A tyrosine sits in the middle of this site on a bacterial IS3/IS911 family transposase, surrounded by lysines, arginines and histidines that offer partners to an acidic minibinder.

The target: MKRKWDARTKARIVLEGLMGGCVNEICRNHELRPGLYYKWRGHFLEHCHLIFEEQPRAPSQSDLAVENEKLKRLVGELTLELNKGGSLR

The starting binder: SLSRAEIERKIEAIAEILKREAERRGVAGSVTVEEIAAAVREIVYGYESADGAMFAFYEYAPELLGLPDSASDEDPPEPLDQAMDILSEIYAQ

The binder's third and fourth helices gather Met54, Phe55, Tyr58 and Met84 around that tyrosine, Tyr38, while the loop between them runs past target Trp5, Lys10, Lys39 and His43. All structures and mutation effects here come from computational prediction, not measurement. Each trial is compared with the reference, the best design so far, and its mutations carry forward only if it improves on that design.

Trial 1 makes S88Q in the fourth helix, where the serine has no lasting target contact. The mutation is predicted to be neutral. Glutamine just reaches target Asn24, apparently too lightly to matter.

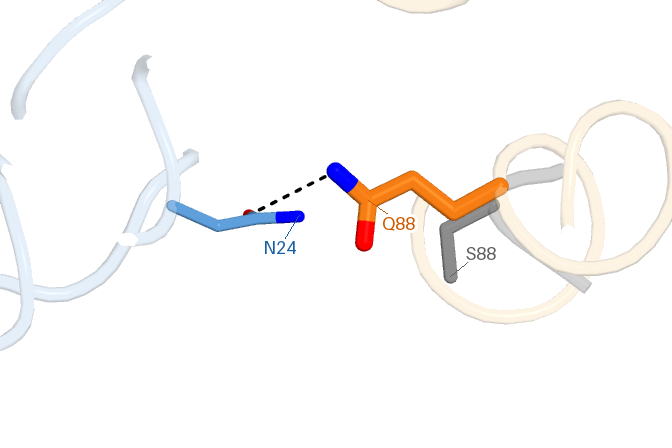
S88Q beside Asn24, with the old side chain gray, the new one orange and target residues blue. Dashes in these pictures mark polar contacts in a single prediction; only those that persist from model to model count as bonds in the text.

Trial 2 combines D51A, A71L and D75R. Binder Asp51 hydrogen-bonds to target Tyr38 and forms a salt bridge with Arg41; in the loop, Ala71 meets target Lys10 and His43, and Asp75 rests against target Arg33. The set is predicted to be strongly deleterious, and the binder has no reliable placement. Removing two acids and adding an arginine probably suits this basic surface poorly.

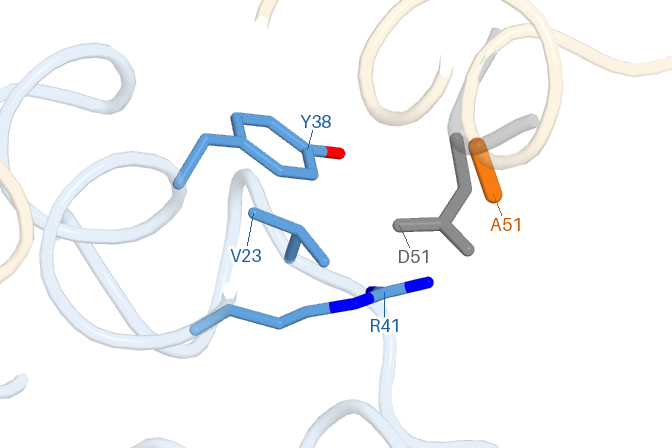
D51A overlaid on the reference pose, near target Val23, Tyr38 and Arg41.

Trial 3 brings D51K, A71S and D73N. Alongside the Asp51 and Ala71 contacts, this involves binder Asp73, which lies against target Trp5, hydrogen-bonds to its backbone and pairs with Lys10. Affinity is expected to drop sharply. No convincing complex emerges, perhaps because the new lysine repels target Arg41 and asparagine cannot form a salt bridge.

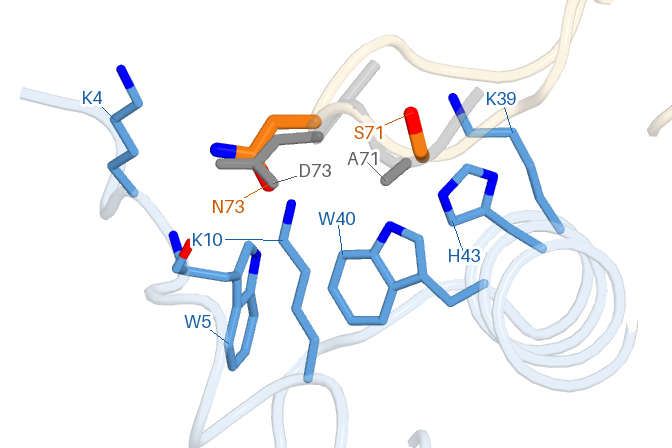
D73N and A71S on the reference pose, near target Trp5, Lys10 and His43.

Trial 4, D69V, replaces a loop aspartate that hydrogen-bonds to target His43 and His47. It comes out behind in the prediction. Valine finds no steady partner, suggesting that the position benefits from a hydrogen-bonding side chain.

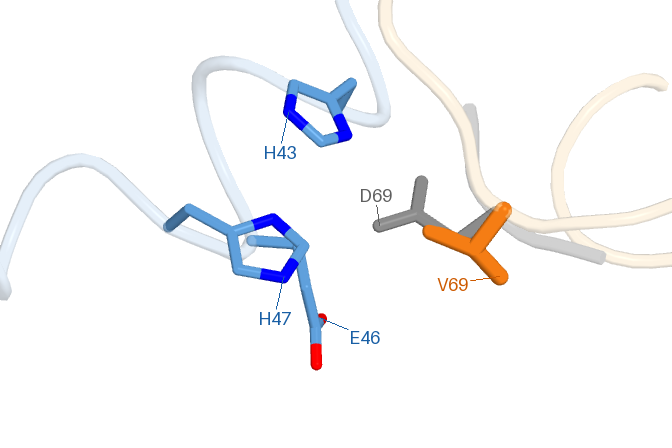
D69V with target His43, Glu46 and His47.

Trial 5 joins F55Y to D69A and D73E. Binder Phe55 lies across target Tyr38, Arg41, Gly42 and Leu45, while the aspartates hold the target's histidines and Lys10. This is expected to hurt badly, and the binding mode becomes uncertain. An added hydroxyl may crowd the ring's niche, though either loop change could be responsible.

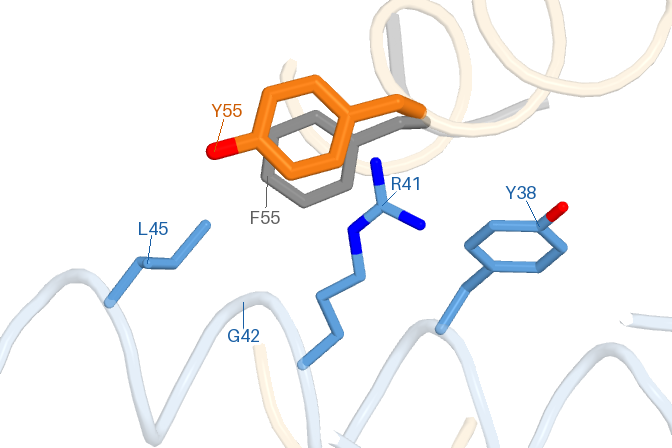
F55Y on the reference pose, among target Tyr38, Arg41, Gly42 and Leu45.

Trial 6 introduces D69S, D81E, M84F and S88Q. Binder Asp69 engages the histidines, Asp81 pairs with target Arg33, Met84 covers target Gly35 and Tyr38, and Ser88 has no partner. The combination is predicted to be beneficial and becomes the reference. Ser69 now hydrogen-bonds to target His43 and Glu46, Glu81 keeps the salt bridge while lying along Arg33, Phe84 contacts target Pro34 and Tyr38, and Gln88 hydrogen-bonds to target Asn24. Aromatic packing and new polar contacts plausibly outweigh binder Pro76 slipping off target Leu36, but no single mutation can take the credit.

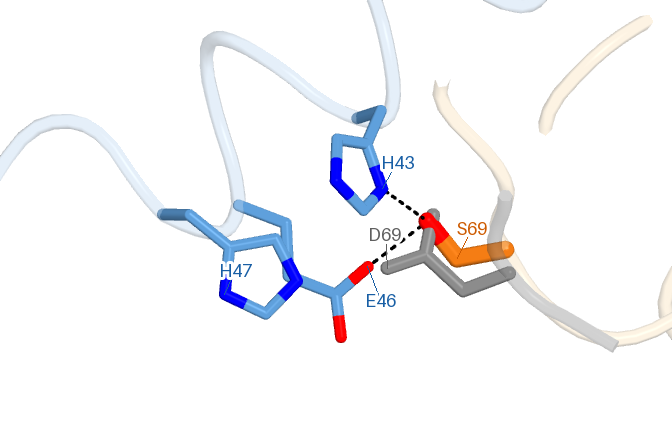
D69S with target His43, Glu46 and His47.

Trial 7 tests D51L, D75W and F84V. Binder Asp51 and Phe84 both engage target Tyr38, and Asp75 grazes target Arg33 and Leu36. The variant falls far behind in the prediction, with no dependable pose. Leucine cannot replace the aspartate's polar bonds, and valine probably covers less than the ring did.

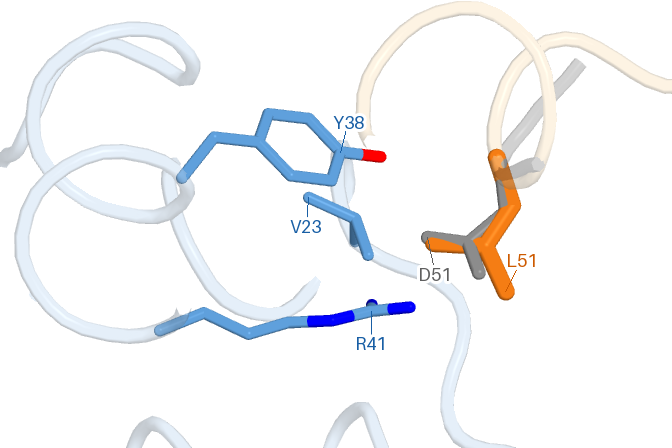
D51L on the reference pose, near target Val23, Tyr38 and Arg41.

Trial 8 makes E63A, at a third-helix position with no steady target contact. Affinity is expected to stay about the same. Alanine makes no contact either, so the glutamate seems dispensable.

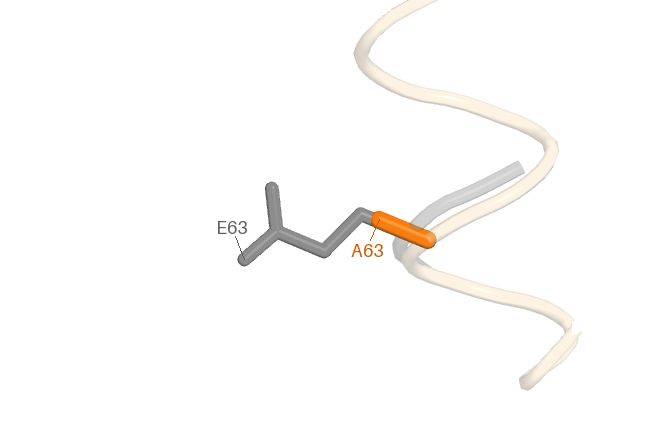
E63A, with no target residue close enough to draw.

Trial 9 groups A61I, S70N and A71P. Binder Ala61 is off the interface, Ser70 brushes target Lys39, Trp40 and His43, and Ala71 makes backbone hydrogen bonds to target Lys10 and Trp40. The predicted effect is severely deleterious. Ile61 stays out of contact and Asn70 gains a backbone bond to Lys39, but Pro71 merely skims that lysine. Binder Ser69 loses its hydrogen bonds, and Glu78 its salt bridge to target Arg33. Proline, constrained and lacking an amide hydrogen, may reshape the loop.

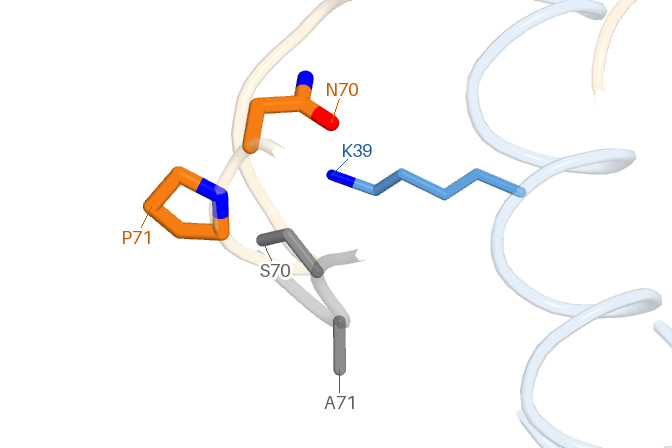
A71P and S70N near target Lys39, with the old binder laid onto the new pose.

Trial 10 applies S70V, D73M and Q88N, altering the lightly engaged Ser70 and the partners of target Lys10 and Asn24. These are expected to reduce affinity greatly. The binder cannot be placed with confidence; losing the charge opposite Lys10 is one plausible cause.

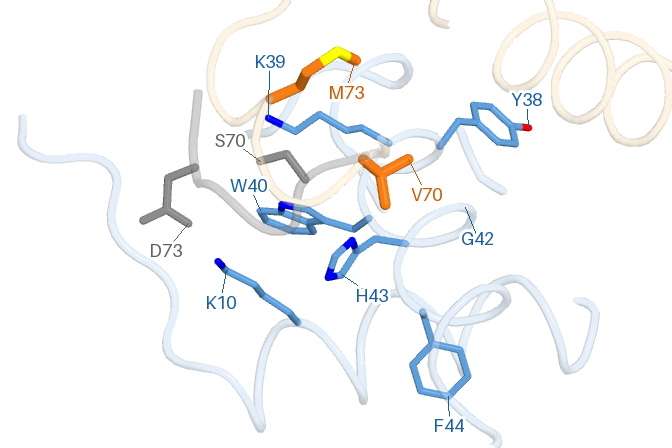
D73M and S70V on the reference pose, near target Lys10, Lys39, Trp40 and His43.

Trial 11, S69L, removes the hydroxyl at the position bonded to target His43 and Glu46. The mutation is expected to hurt. Leucine does settle against target Lys39, Gly42 and His43, but, as with valine, a nonpolar side chain seems a poor exchange for hydrogen bonds.

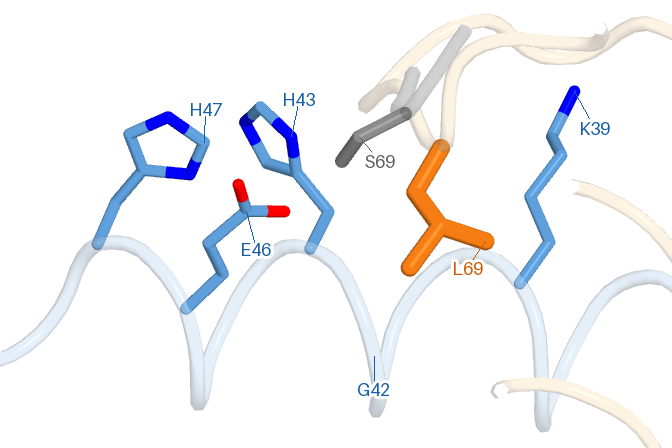
S69L with target Lys39, Gly42, His43 and Glu46.

Trial 12 combines D51L, A71T, S72Y and D75Y. Binder Ser72 hydrogen-bonds to target Lys39 and Trp40, while the other positions meet target Arg41, Lys10 and Arg33, respectively. The prediction puts this variant far behind and leaves its pose unresolved. Bulky rings may disrupt the close-fitting loop, compounding the loss of Asp51.

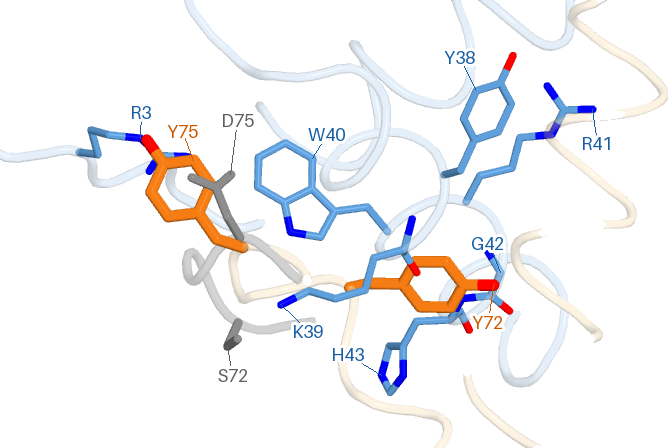
S72Y and D75Y on the reference pose, near target Arg3, Lys39 and Trp40.

Trial 13 makes P62R in the third helix, where proline has no steady hold on the target. It is expected to enhance affinity and is carried forward. Arginine only grazes target Glu46. Elsewhere, binder Pro76 gains packing against target Leu36 and Lys39, and Glu81 trades its salt bridge for a hydrogen bond to the backbone of target Gly35. Charge attraction may contribute, as may a helix that seats better without proline.

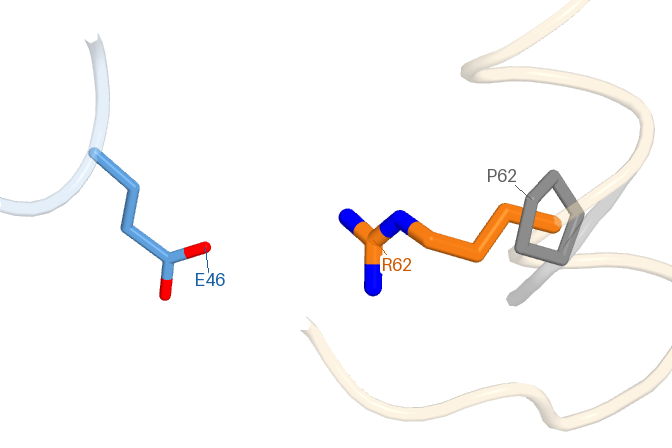
P62R beside target Glu46.

Trial 14 brings A22V, D75E and A83G. Neither binder alanine contacts the target, and Asp75 lightly touches target Leu36. The trio comes out ahead in the prediction, becoming the reference. Glu75 brushes target Arg33 and Leu36, while binder Val22 and Gly83 remain off the interface. Binder Met54 gains target Pro34, although Glu81 gives up some contact with target Gly35 and Leu36, and Asp85 loses a salt bridge to Arg33. These contacts do not readily explain the gain.

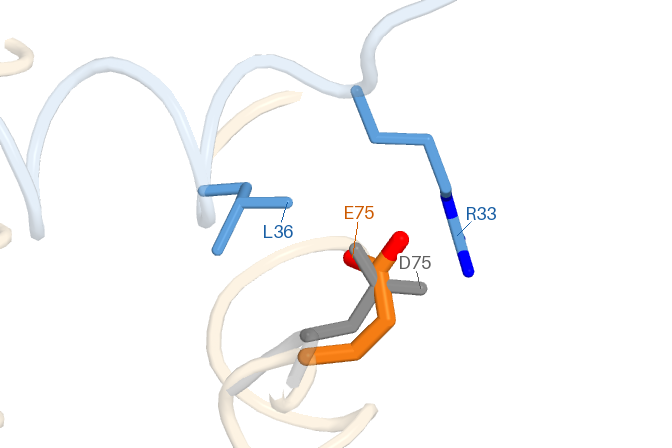
D75E with target Arg33 and Leu36.

Trial 15 tests D51E, F55I and E81D. The first two positions share target Tyr38 and Arg41, and Glu81 meets target Arg33 and Gly35. Together they are predicted to be highly deleterious, yielding no trustworthy pose. Since every charge is preserved, reach and shape probably matter too.

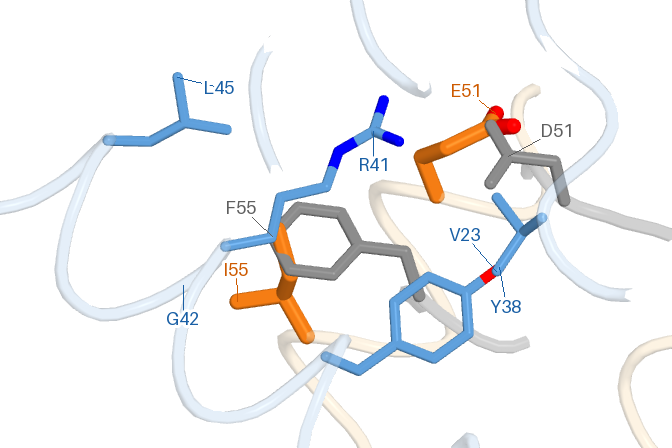
F55I and D51E with target Tyr38, Arg41, Gly42 and Leu45.

Trial 16 makes D73E, E74N, E78D and E81F. Binder Asp73 holds target Trp5 and Lys10, the Glu74 backbone bonds to target Lys39, and Glu78 and Glu81 engage target Arg33. A large loss of affinity is expected. The docking is uncertain, possibly because resizing or removing these acids breaks their register with the basic residues.

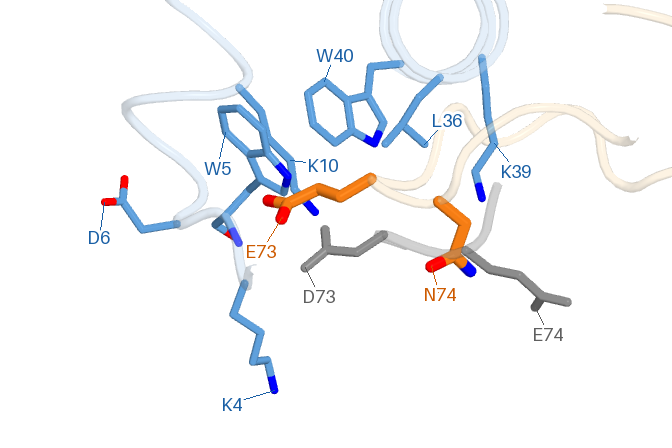
D73E and E74N on the reference pose, near target Trp5, Lys10 and Lys39.

Trial 17 introduces D51M, F55R and S69Q, changing two partners of target Tyr38 and Arg41 and the serine beside target His43. The set is expected to hurt greatly, and no clear binding mode remains. Placing arginine near Arg41 while removing the neighboring acid could create repulsion.

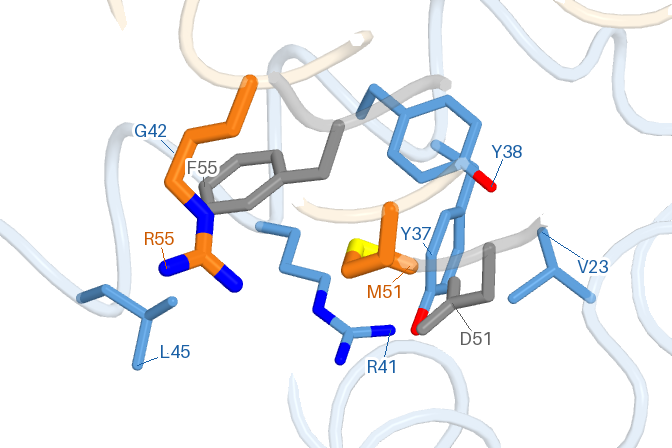
D51M and F55R with target Tyr38, Arg41, Gly42 and Leu45.

Trial 18 combines S72T, D73A, E74K and E81D. The three loop residues hold target Trp5, Lys10, Lys39 and Trp40, and Glu81 lies along target Arg33. This variant trails far behind in the prediction and lacks a credible pose. A less acidic loop likely matches the target's lysines poorly.

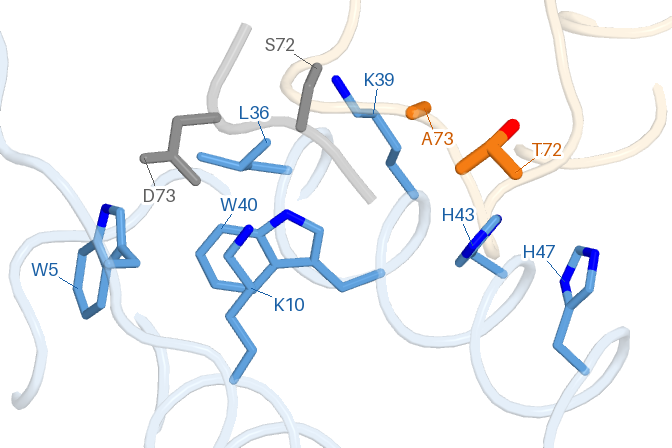
D73A and S72T on the reference pose, near target Trp5, Lys10, Lys39 and Trp40.

The best design is therefore that of trial 14, carrying A22V, P62R, D69S, D75E, D81E, A83G, M84F and S88Q. It is predicted to be far ahead of the start, with a confidently modelled interface.

Its sequence: SLSRAEIERKIEAIAEILKREVERRGVAGSVTVEEIAAAVREIVYGYESADGAMFAFYEYARELLGLPSSASDEEPPEPLEQGFDILQEIYAQ

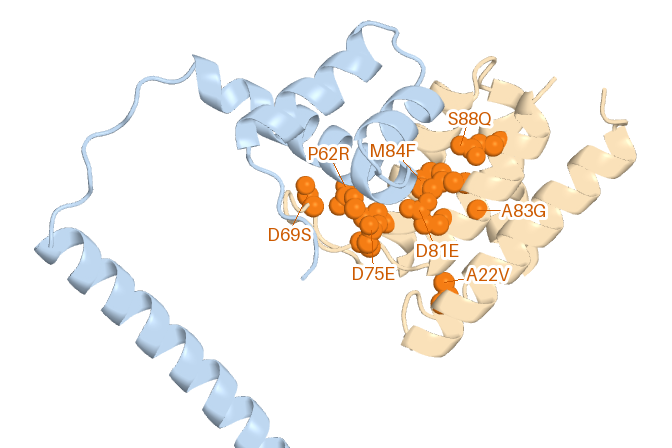
The final complex, with the target pale blue, the binder pale orange and side chains that differ from the start as orange spheres.

The predictions favor a binder that surrounds target Tyr38 with nonpolar and aromatic side chains at 54, 55, 58 and 84. They favor aspartate at 51 opposite target Arg41 and at 73 opposite target Lys10: every variant replacing either, even with glutamate, fares far worse, though always alongside other mutations. The loop does best with a small polar residue at 69 and small residues at 70 to 72, whose backbone bonds to the target. At the edges, the favored design has glutamates at 78 and 81 by target Arg33, glutamine at 88 by target Asn24, and arginine at 62, the only gain isolated to one mutation. The predictions argue against nonpolar residues at 69 and, less directly, against bulk or proline at 70 to 72 and positive charge facing the target's lysines and arginines.